A loop histidine, set between an asparagine and a threonine, marked this site on a molybdopterin synthase sulfur carrier subunit from Chloroflexota. The binder was an antibody Fv, with heavy (HC) and light (LC) chains numbered sequentially.

Target: MAIVFVPYALRKYCEDKNIVEISGKTLGELIDNLESRYPGTKAHLLEEGSIKPGVAAVVNHTTTRKGLLEKIDDDSEIHFINAVSGGSI

Starting design: VH: EVQLQQSGPELEKPGASVKISCMASGYTFTSKDMNWVKQSNGKSLEWIGNIYLSNGGTRYNQKFKDKATLTVDKSSSTAYMQLKSLTSEDSAVYYCARYGRSSGSLRGLQYWGQGTSVTVSS VL: DIVMTQSPATLSVTPGDRVSLSCRASQSISNGVHWYQQKSHESPRLLIKYNSQSGIPSRFSGSGSGSDFTLSINSVEPEDVGVYYCQNYGEYQITFGSGTKLEIK

Modelled complex:
């Protein structure tokens, strides 16, 4: 299971948790599983089948280059941040 | 079983740098994280940061961002932490540690190295 | 940063006592804490219910939510001497508490 840090805007969909565990072999699968567990989350992350222009996905402290195809391992840390704020953590 | 073996004690002068190693063994290096923790005066624990083997990605506690540099060598299953511009406040025991895989251990540090003592002479 | 404060700093007890170790966050945290035991000259040890190989006894239990968390030891044994730390795991940075030293009278 990967570790998903829930951005503030999404916490109301995730039982007010800061962190949730979600399965997935890729970022795309992980986001689908996040939506299945916490309905309403996917619409804030994806637009027309890709990551929204104002959102950056950070996998293991690195902004993704592969987008939804990014490989996710057990205990990977996933962050979704505002892309305008400069990417890497 | 899983073992994290750290390099030995360091005695350094103010202004110097030191590099501590943490070698994983007894298991394929399957955990993607390596965390570093400072223990001061035998009690205070502070998380320094972590690094992921898969992409070299690092995250630092803001307090240590200008003090510590984390790296990995995938071929030897070894993580490194370099401390620069040493002062007496850097004298501590430093641990490497990684997340557990057990249910209910989310971001819990289950595996620890034996610790590396760093002493900075005044 | 969220500060984790543990009290008391030192707790002196008699074997067989039921004890409670307090961990307080400076603001409410949404996920929770982990607990560690550190015996003299050893690395910290994660206290998890299902870690039978590390020998974590059933007399240890954690509780709490929000900003107040407790580690309970039902009946203290001499081998429980050490320092206990809480860890906030629900924030971007990992934060440890100040520690409580448990000793036998």
């Amino acid at each position: 299971m990967a570790i998903v840090f829930v951005p503030y805007a999404l916490r109301k969909y995730c039982e007010d948790k800061n962190i949730v565990e979600i399965s997935g072999k890729t970022l795309g699968e992980l986001i689908d599983n996040l939506e299945s567990r916490y309905p309403g989350t996917k619409a804030h992350l994806l637009e027309e089948g890709s990551i929204k222009p104002g959102v950056a996905a950070v996998v293991n402290h690195t902004t993704t280059r592969k987008g939804l195809l990014e490989k996710i391992d057990d205990d990977s840390e996933i962050h979704f941040i505002n892309a305008v704020s400069g990417g890497s953590i | 079983e899983v073992q994290l073996q750290q390099s030995g004690p360091e005695l350094e002068k103010p202004g110097a740098s030191v590099k501590i190693s943490c070698m994983a063994s007894g298991y394929t290096f399957t955990s993607k994280d390596m965390n570093w923790v400072k223990q001061s005066n035998g009690k205070s624990l502070e998380w320094i940061g972590n690094i992921y083997l898969s992409n070299g990605g690092t995250r630092y506690n803001q307090k240590f961002k200008d003090k510590a540099t984390l790296t990995v060598d995938k071929s030897s299953s070894t993580a490194y932490m370099q401390l620069k511009s040493l002062t007496s406040e850097d004298s501590a025991v430093y641990y490497c540690a990684r997340y557990g895989r057990s249910s209910g251990s989310l971001r819990g540090l289950q595996y620890w190295g034996q610790g590396t003592s760093v002493t900075v002479s005044s | 940063d969220i500060v984790m404060t543990q009290s008391p700093a030192t707790l002196s007890v008699t074997p067989g006592d039921r004890v409670s170790l307090s961990c307080r966050a400076s603001q409410s945290i949404s996920n929770g804490v982990h607990w560690y035991q550190q015996k003299s000259h050893e690395s910290p040890r994660l206290l998890i219910k299902y870690n039978s190989q590390s020998g974590i006894p059933s007399r240890f239990s954690g509780s709490g939510s929000g900003s107040d968390f407790t580690l309970s030891i039902n009946s203290v044994e001499p081998e429980d001497v050490g320092v206990y730390y809480c860890q906030n795991y629900g924030e971007y940075q990992i934060t440890f508490g100040s520690g409580t030293k448990l000793e036998i009278k």

Initially, HC CDR-H2 lay against that histidine, target His61. CDR-H3 reached the target's hydrophobic strand residues Ile3, Phe5 and Ile19 and its acidic Asp74 and Glu77, while the LC hydrogen-bonded to target Asn18. Every structure and outcome here came from prediction, and none from an assay. Each variant was built on the best design so far, the incumbent.

The LC Y92E variant had greatly increased predicted affinity relative to the starting design, and became the incumbent. In CDR-L3, the tyrosine had rested against target Phe5, His79 and Ile89. Glutamate kept the Phe5 contact, gave up Ile89 and hydrogen-bonded to His79. A polar partner for the imidazole apparently mattered more than aromatic bulk.

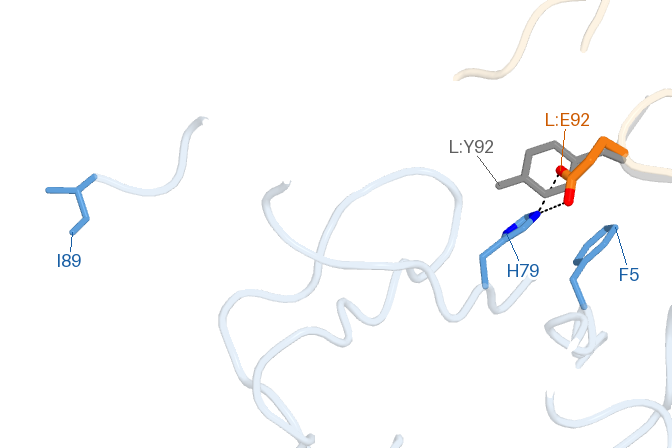
LC Y92E beside target Phe5, His79 and Ile89, with the old side chain gray, the new one orange and target residues blue. The close-ups each come from a single predicted structure, whose polar contacts are dashed; the text counts only contacts that most of the models share.

The modelled affinity of HC R107F with LC Q53N came out far behind the incumbent's. HC Arg107, in CDR-H3, had lain across target Ile3, Phe5 and Ile19 while forming a salt bridge with Glu77. Phenylalanine retained some packing but could not pair with the carboxylate, and the pose shifted. LC position 53 made no persistent contact either way, so the lost charge was the likelier cause.

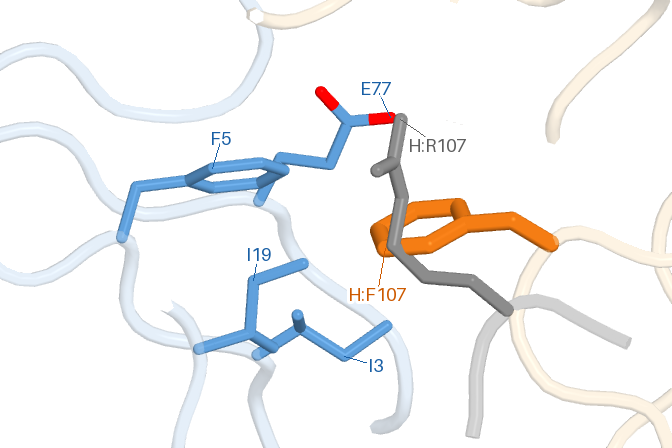
HC R107F with target Ile3, Phe5, Ile19 and Glu77.

For HC D33Y with HC M34S, the prediction was an improvement, and both were carried forward. In CDR-H1, Asp33 had sat close to the like charge of target Asp75. Tyrosine removed that pairing, hydrogen-bonded to target Asn60 and packed against Asn60, His61 and Glu77, taking over some contacts from HC Tyr52. Position 34 stayed off the interface, which pointed to the tyrosine without isolating it.

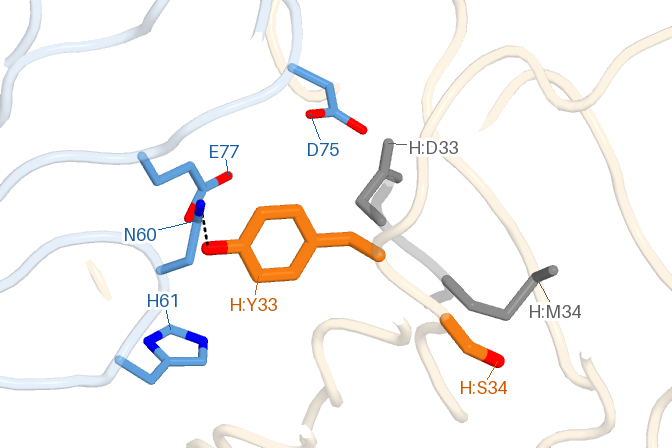
HC D33Y and M34S near target Asn60, His61, Asp75 and Glu77.

Together, HC Y52N and HC T58I reduced predicted binding. Tyr52, in CDR-H2, had packed against target Asn60 and Asp75 and hydrogen-bonded to Asp73 and Asp75. Asparagine kept only Asn60, presumably being too short to reach the acids. Position 58 merely grazed target His61 before and after.

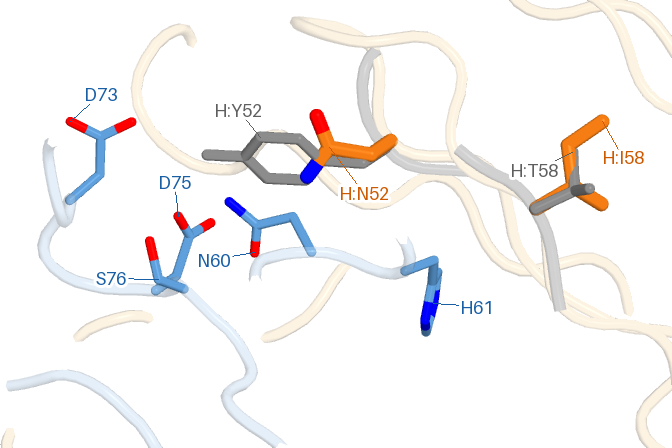
HC Y52N and T58I near target Asn60, His61, Asp73 and Asp75.

The variant combining HC Y33K, HC R107W and LC G90K had sharply decreased computed affinity. It removed the ring against target Asn60 and His61, the arginine paired with Glu77, and a CDR-L3 glycine whose backbone bonded to Asn18. The model could not place this binder reliably, so its new contacts were unknown and no single mutation could be blamed.

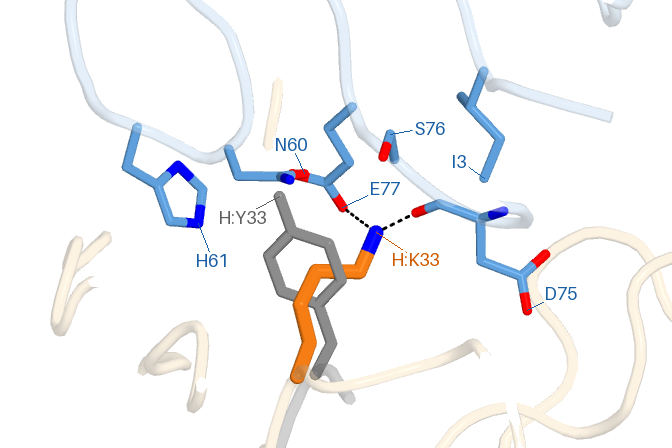
HC Y33K with target Asn60, His61 and Glu77.

The predicted affinity of HC Y99F with LC N31S and LC Y89E came out about even, and the incumbent stayed. HC position 99 only brushed target Glu77 with or without its hydroxyl. LC Ser31 lost the asparagine's hydrogen bonds to the backbone of target Asn18 and Ile19, while LC Glu89 packed against Ile19 as the tyrosine had. These positions seemed tolerant, although opposing effects could have cancelled.

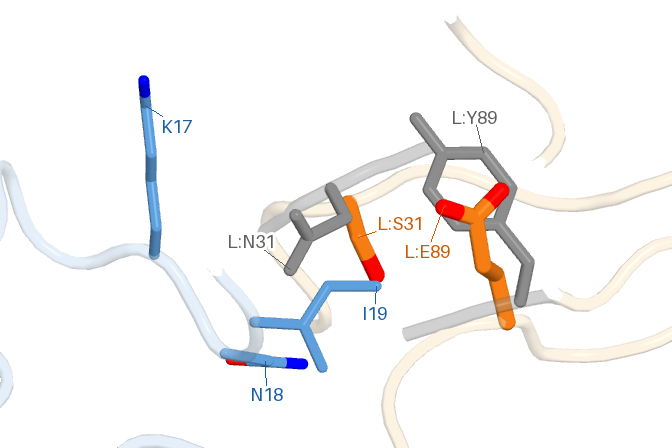
LC N31S and Y89E beside target Lys17, Asn18 and Ile19.

For HC Y52W alone, the model indicated a decline from the incumbent. Tryptophan spread over target Asn60, Asp73, Asp75 and Ser76 but lost the tyrosine's hydrogen bonds to the aspartates. The backbone bond from HC Lys32 to Asp75 went too. Extra surface seemed a poor exchange for a well-placed hydroxyl on so polar a loop.

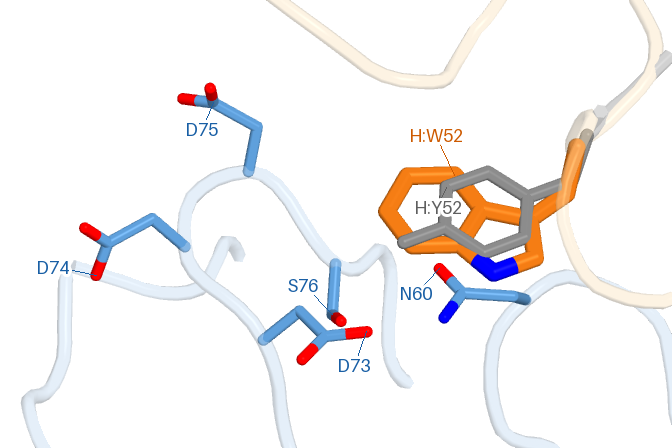
HC Y52W against target Asn60, Asp73, Asp75 and Ser76.

The HC mutations Y33E, R101E and R107W together greatly reduced modelled binding. The arginines had formed salt bridges, Arg101 with target Asp74 and Arg107 with Glu77, and Tyr33 had also touched Glu77. No trustworthy pose emerged, but removing positive charge and adding carboxylates opposite an acidic surface plausibly caused repulsion.

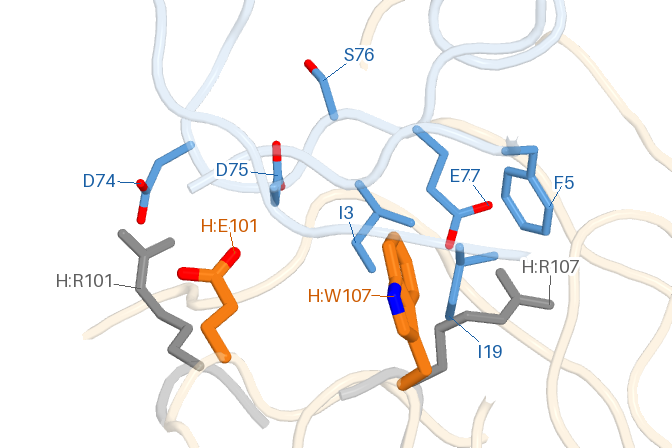
HC R107W and R101E, laid onto the earlier design's pose, near target Phe5, Asp74 and Glu77.

The variant with HC Y33F, S102G and S103R had increased predicted affinity and became the incumbent. Phenylalanine kept the packing against target Asn60, His61 and Glu77 without the hydrogen bond, suggesting that the ring was the useful part. In CDR-H3, the serines had contributed little contact. Now Arg103 lay against target Met1, Gly102 skimmed Glu21, and the backbone of HC Gly104 bonded to Glu21. Glycine may have let the loop resettle, but the credit could not be divided.

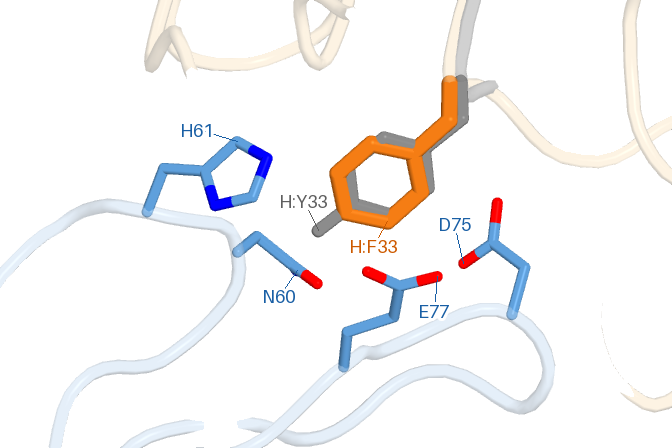
HC Y33F with target Asn60, His61, Asp75 and Glu77.

The computed affinity of HC K32N with LC G90N and LC E91V came out behind the incumbent's. HC Lys32, in CDR-H1, had formed salt bridges with target Asp73 and Asp75, whereas asparagine scarcely reached Asp73. Both LC positions lost their hydrogen bonds to target Asn18, with Asn90 simply resting against it and Val91 brushing Phe5. Polar losses on either chain could have been responsible.

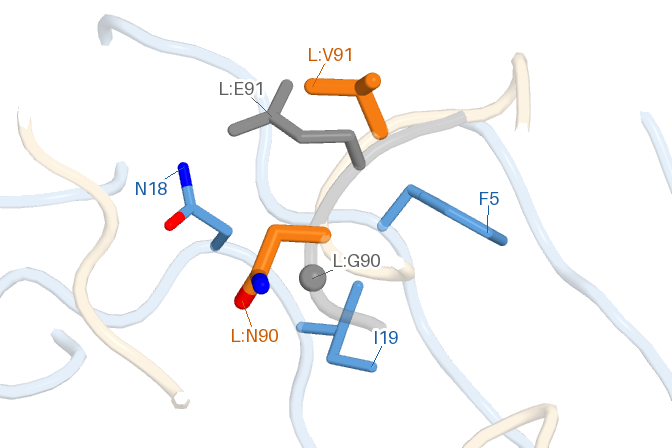
LC G90N and E91V near target Phe5, Asn18 and Ile19.

For HC Y52P with HC N55L, the prediction was a steep decline. Tyr52 had bonded to target Asp75, and Asn55 to Thr62 and the backbone of Asn60. Neither new side chain could hydrogen-bond, and both were left only skimming Asn60. Proline may also have distorted CDR-H2.

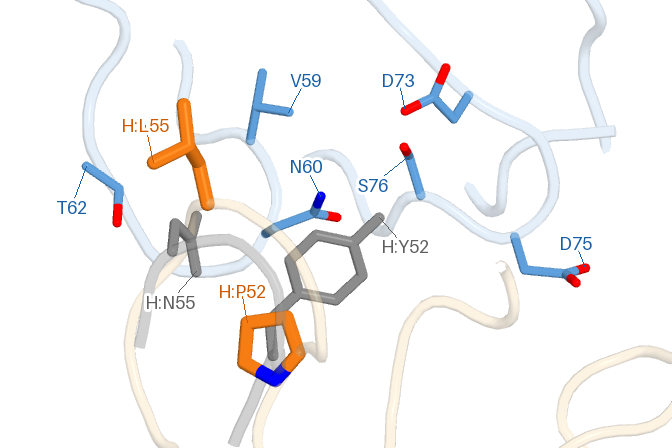
HC Y52P and N55L near target Asn60, Thr62 and Asp75.

In combination, HC N55T, HC R107M and LC S30L greatly reduced predicted binding. Threonine did not reproduce the asparagine's bonds to target Asn60 and Thr62. Methionine covered target Ile3, Phe5 and Ile19 but lost the salt bridge to Glu77, which HC Arg59 picked up. In CDR-L1, leucine traded the serine's hydrogen bonds along target Asp16, Lys17 and Asn18 for packing against Asp16. Hydrophobic contact apparently could not repay the polar losses.

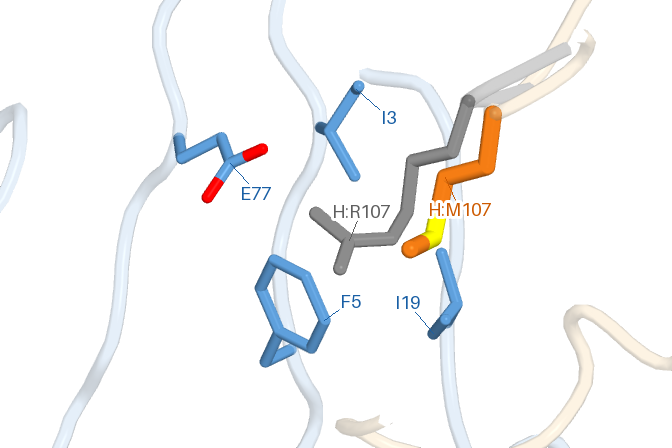
HC R107M with target Ile3, Phe5, Ile19 and Glu77.

The variant with HC N50I and HC R59T had much lower modelled affinity than the incumbent. Both CDR-H2 residues had engaged target His61, Asn50 by a hydrogen bond and Arg59 by packing. Isoleucine hardly touched it, and although threonine supplied a new hydrogen bond, several HC contacts with target Asp75 disappeared. The original pair may have helped to seat the HC across both target loops.

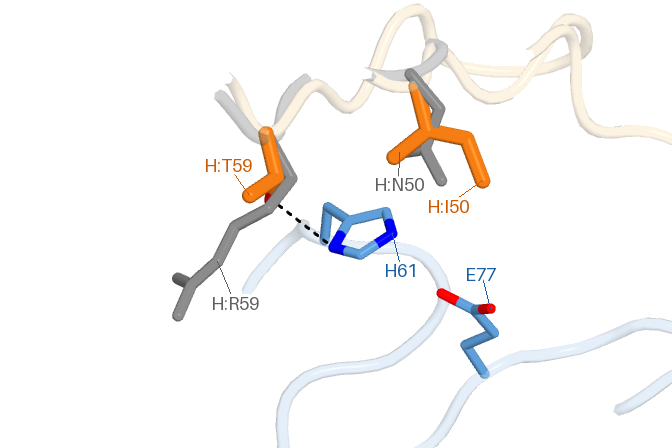
HC R59T and N50I beside target His61 and Glu77.

The predicted affinity of HC Y52R came out behind the incumbent's. Arginine kept the tyrosine's packing against target Asn60 and made salt bridges with Asp73 and Asp75, but HC Lys32 and Arg101 lost theirs to Asp75. The added charge seemed to compete for an acid that already had partners.

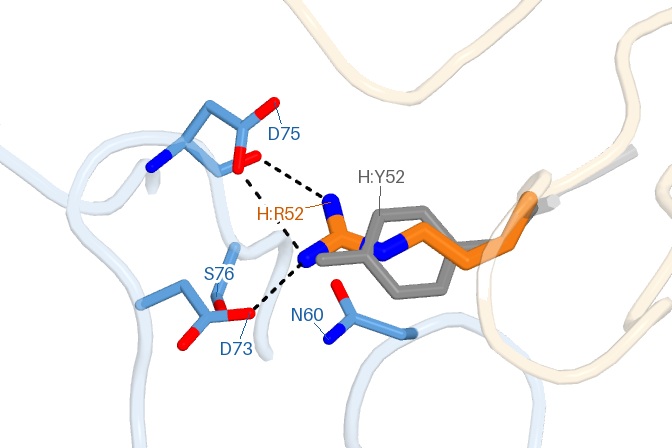
HC Y52R with target Asn60, Asp73 and Asp75.

For HC R103G with HC R107F, the model indicated a large decline. Glycine gave up the contact with target Met1. Phenylalanine held neither Phe5 nor Glu77 and only grazed Glu21, while neighbouring salt bridges to target Asp73 and Asp75 were lost. Stripping positive charge from CDR-H3 probably loosened its hold on the acidic surface.

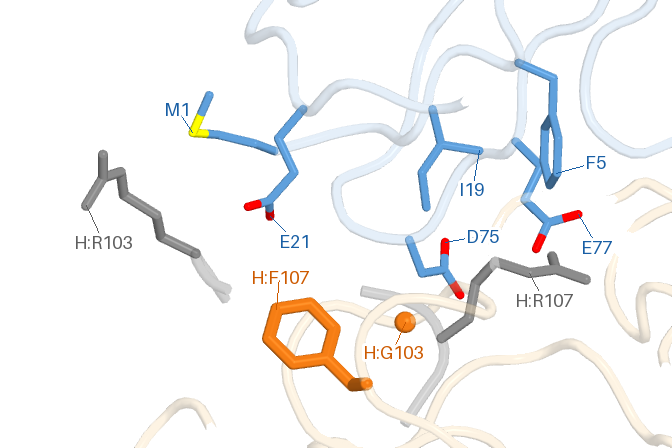
HC R107F and R103G near target Met1, Phe5, Glu21 and Glu77.

The best design overall carried LC Y92E and HC D33F (by way of tyrosine), M34S, S102G and S103R. Its predicted affinity was far above that of the start, and its interface was modelled with confidence.

Final design: VH: EVQLQQSGPELEKPGASVKISCMASGYTFTSKFSNWVKQSNGKSLEWIGNIYLSNGGTRYNQKFKDKATLTVDKSSSTAYMQLKSLTSEDSAVYYCARYGRGRGSLRGLQYWGQGTSVTVSS VL: DIVMTQSPATLSVTPGDRVSLSCRASQSISNGVHWYQQKSHESPRLLIKYNSQSGIPSRFSGSGSGSDFTLSINSVEPEDVGVYYCQNYGEEQITFGSGTKLEIK

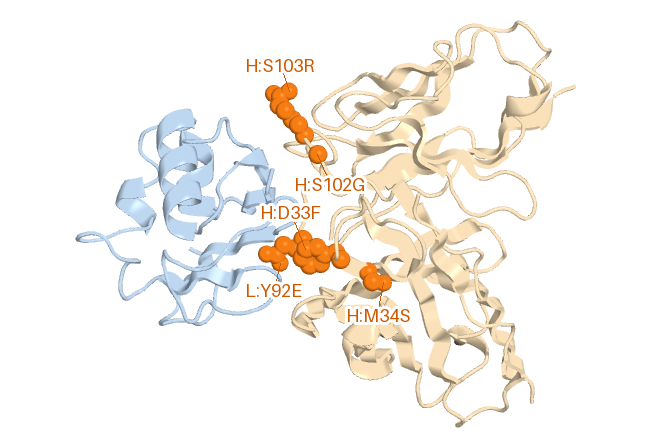
The final complex, with the target pale blue, the binder pale orange and side chains that differ from the start as orange spheres.

The predictions favored a binder that met the target's acids with well-placed positive charge: HC Lys32 at Asp73 and Asp75, HC Arg101 at Asp74 and Asp75, and HC Arg107 spanning Phe5 and Glu77. Every variant replacing that last arginine fared far worse, though none changed it alone. Around target Asn60, His61 and Thr62, they favored an aromatic ring at HC 33, asparagines at HC 50 and 55, arginine at HC 59, and tyrosine at HC 52 reaching across to Asp75. On the LC, they favored glutamate at 92, near target His79, and hydrogen bonds from Ser30, Gly90 and Glu91 to target Asn18. They argued against HC carboxylates facing the acidic loop, another positive charge crowding Asp75, and trading salt bridges to the target for hydrophobic bulk.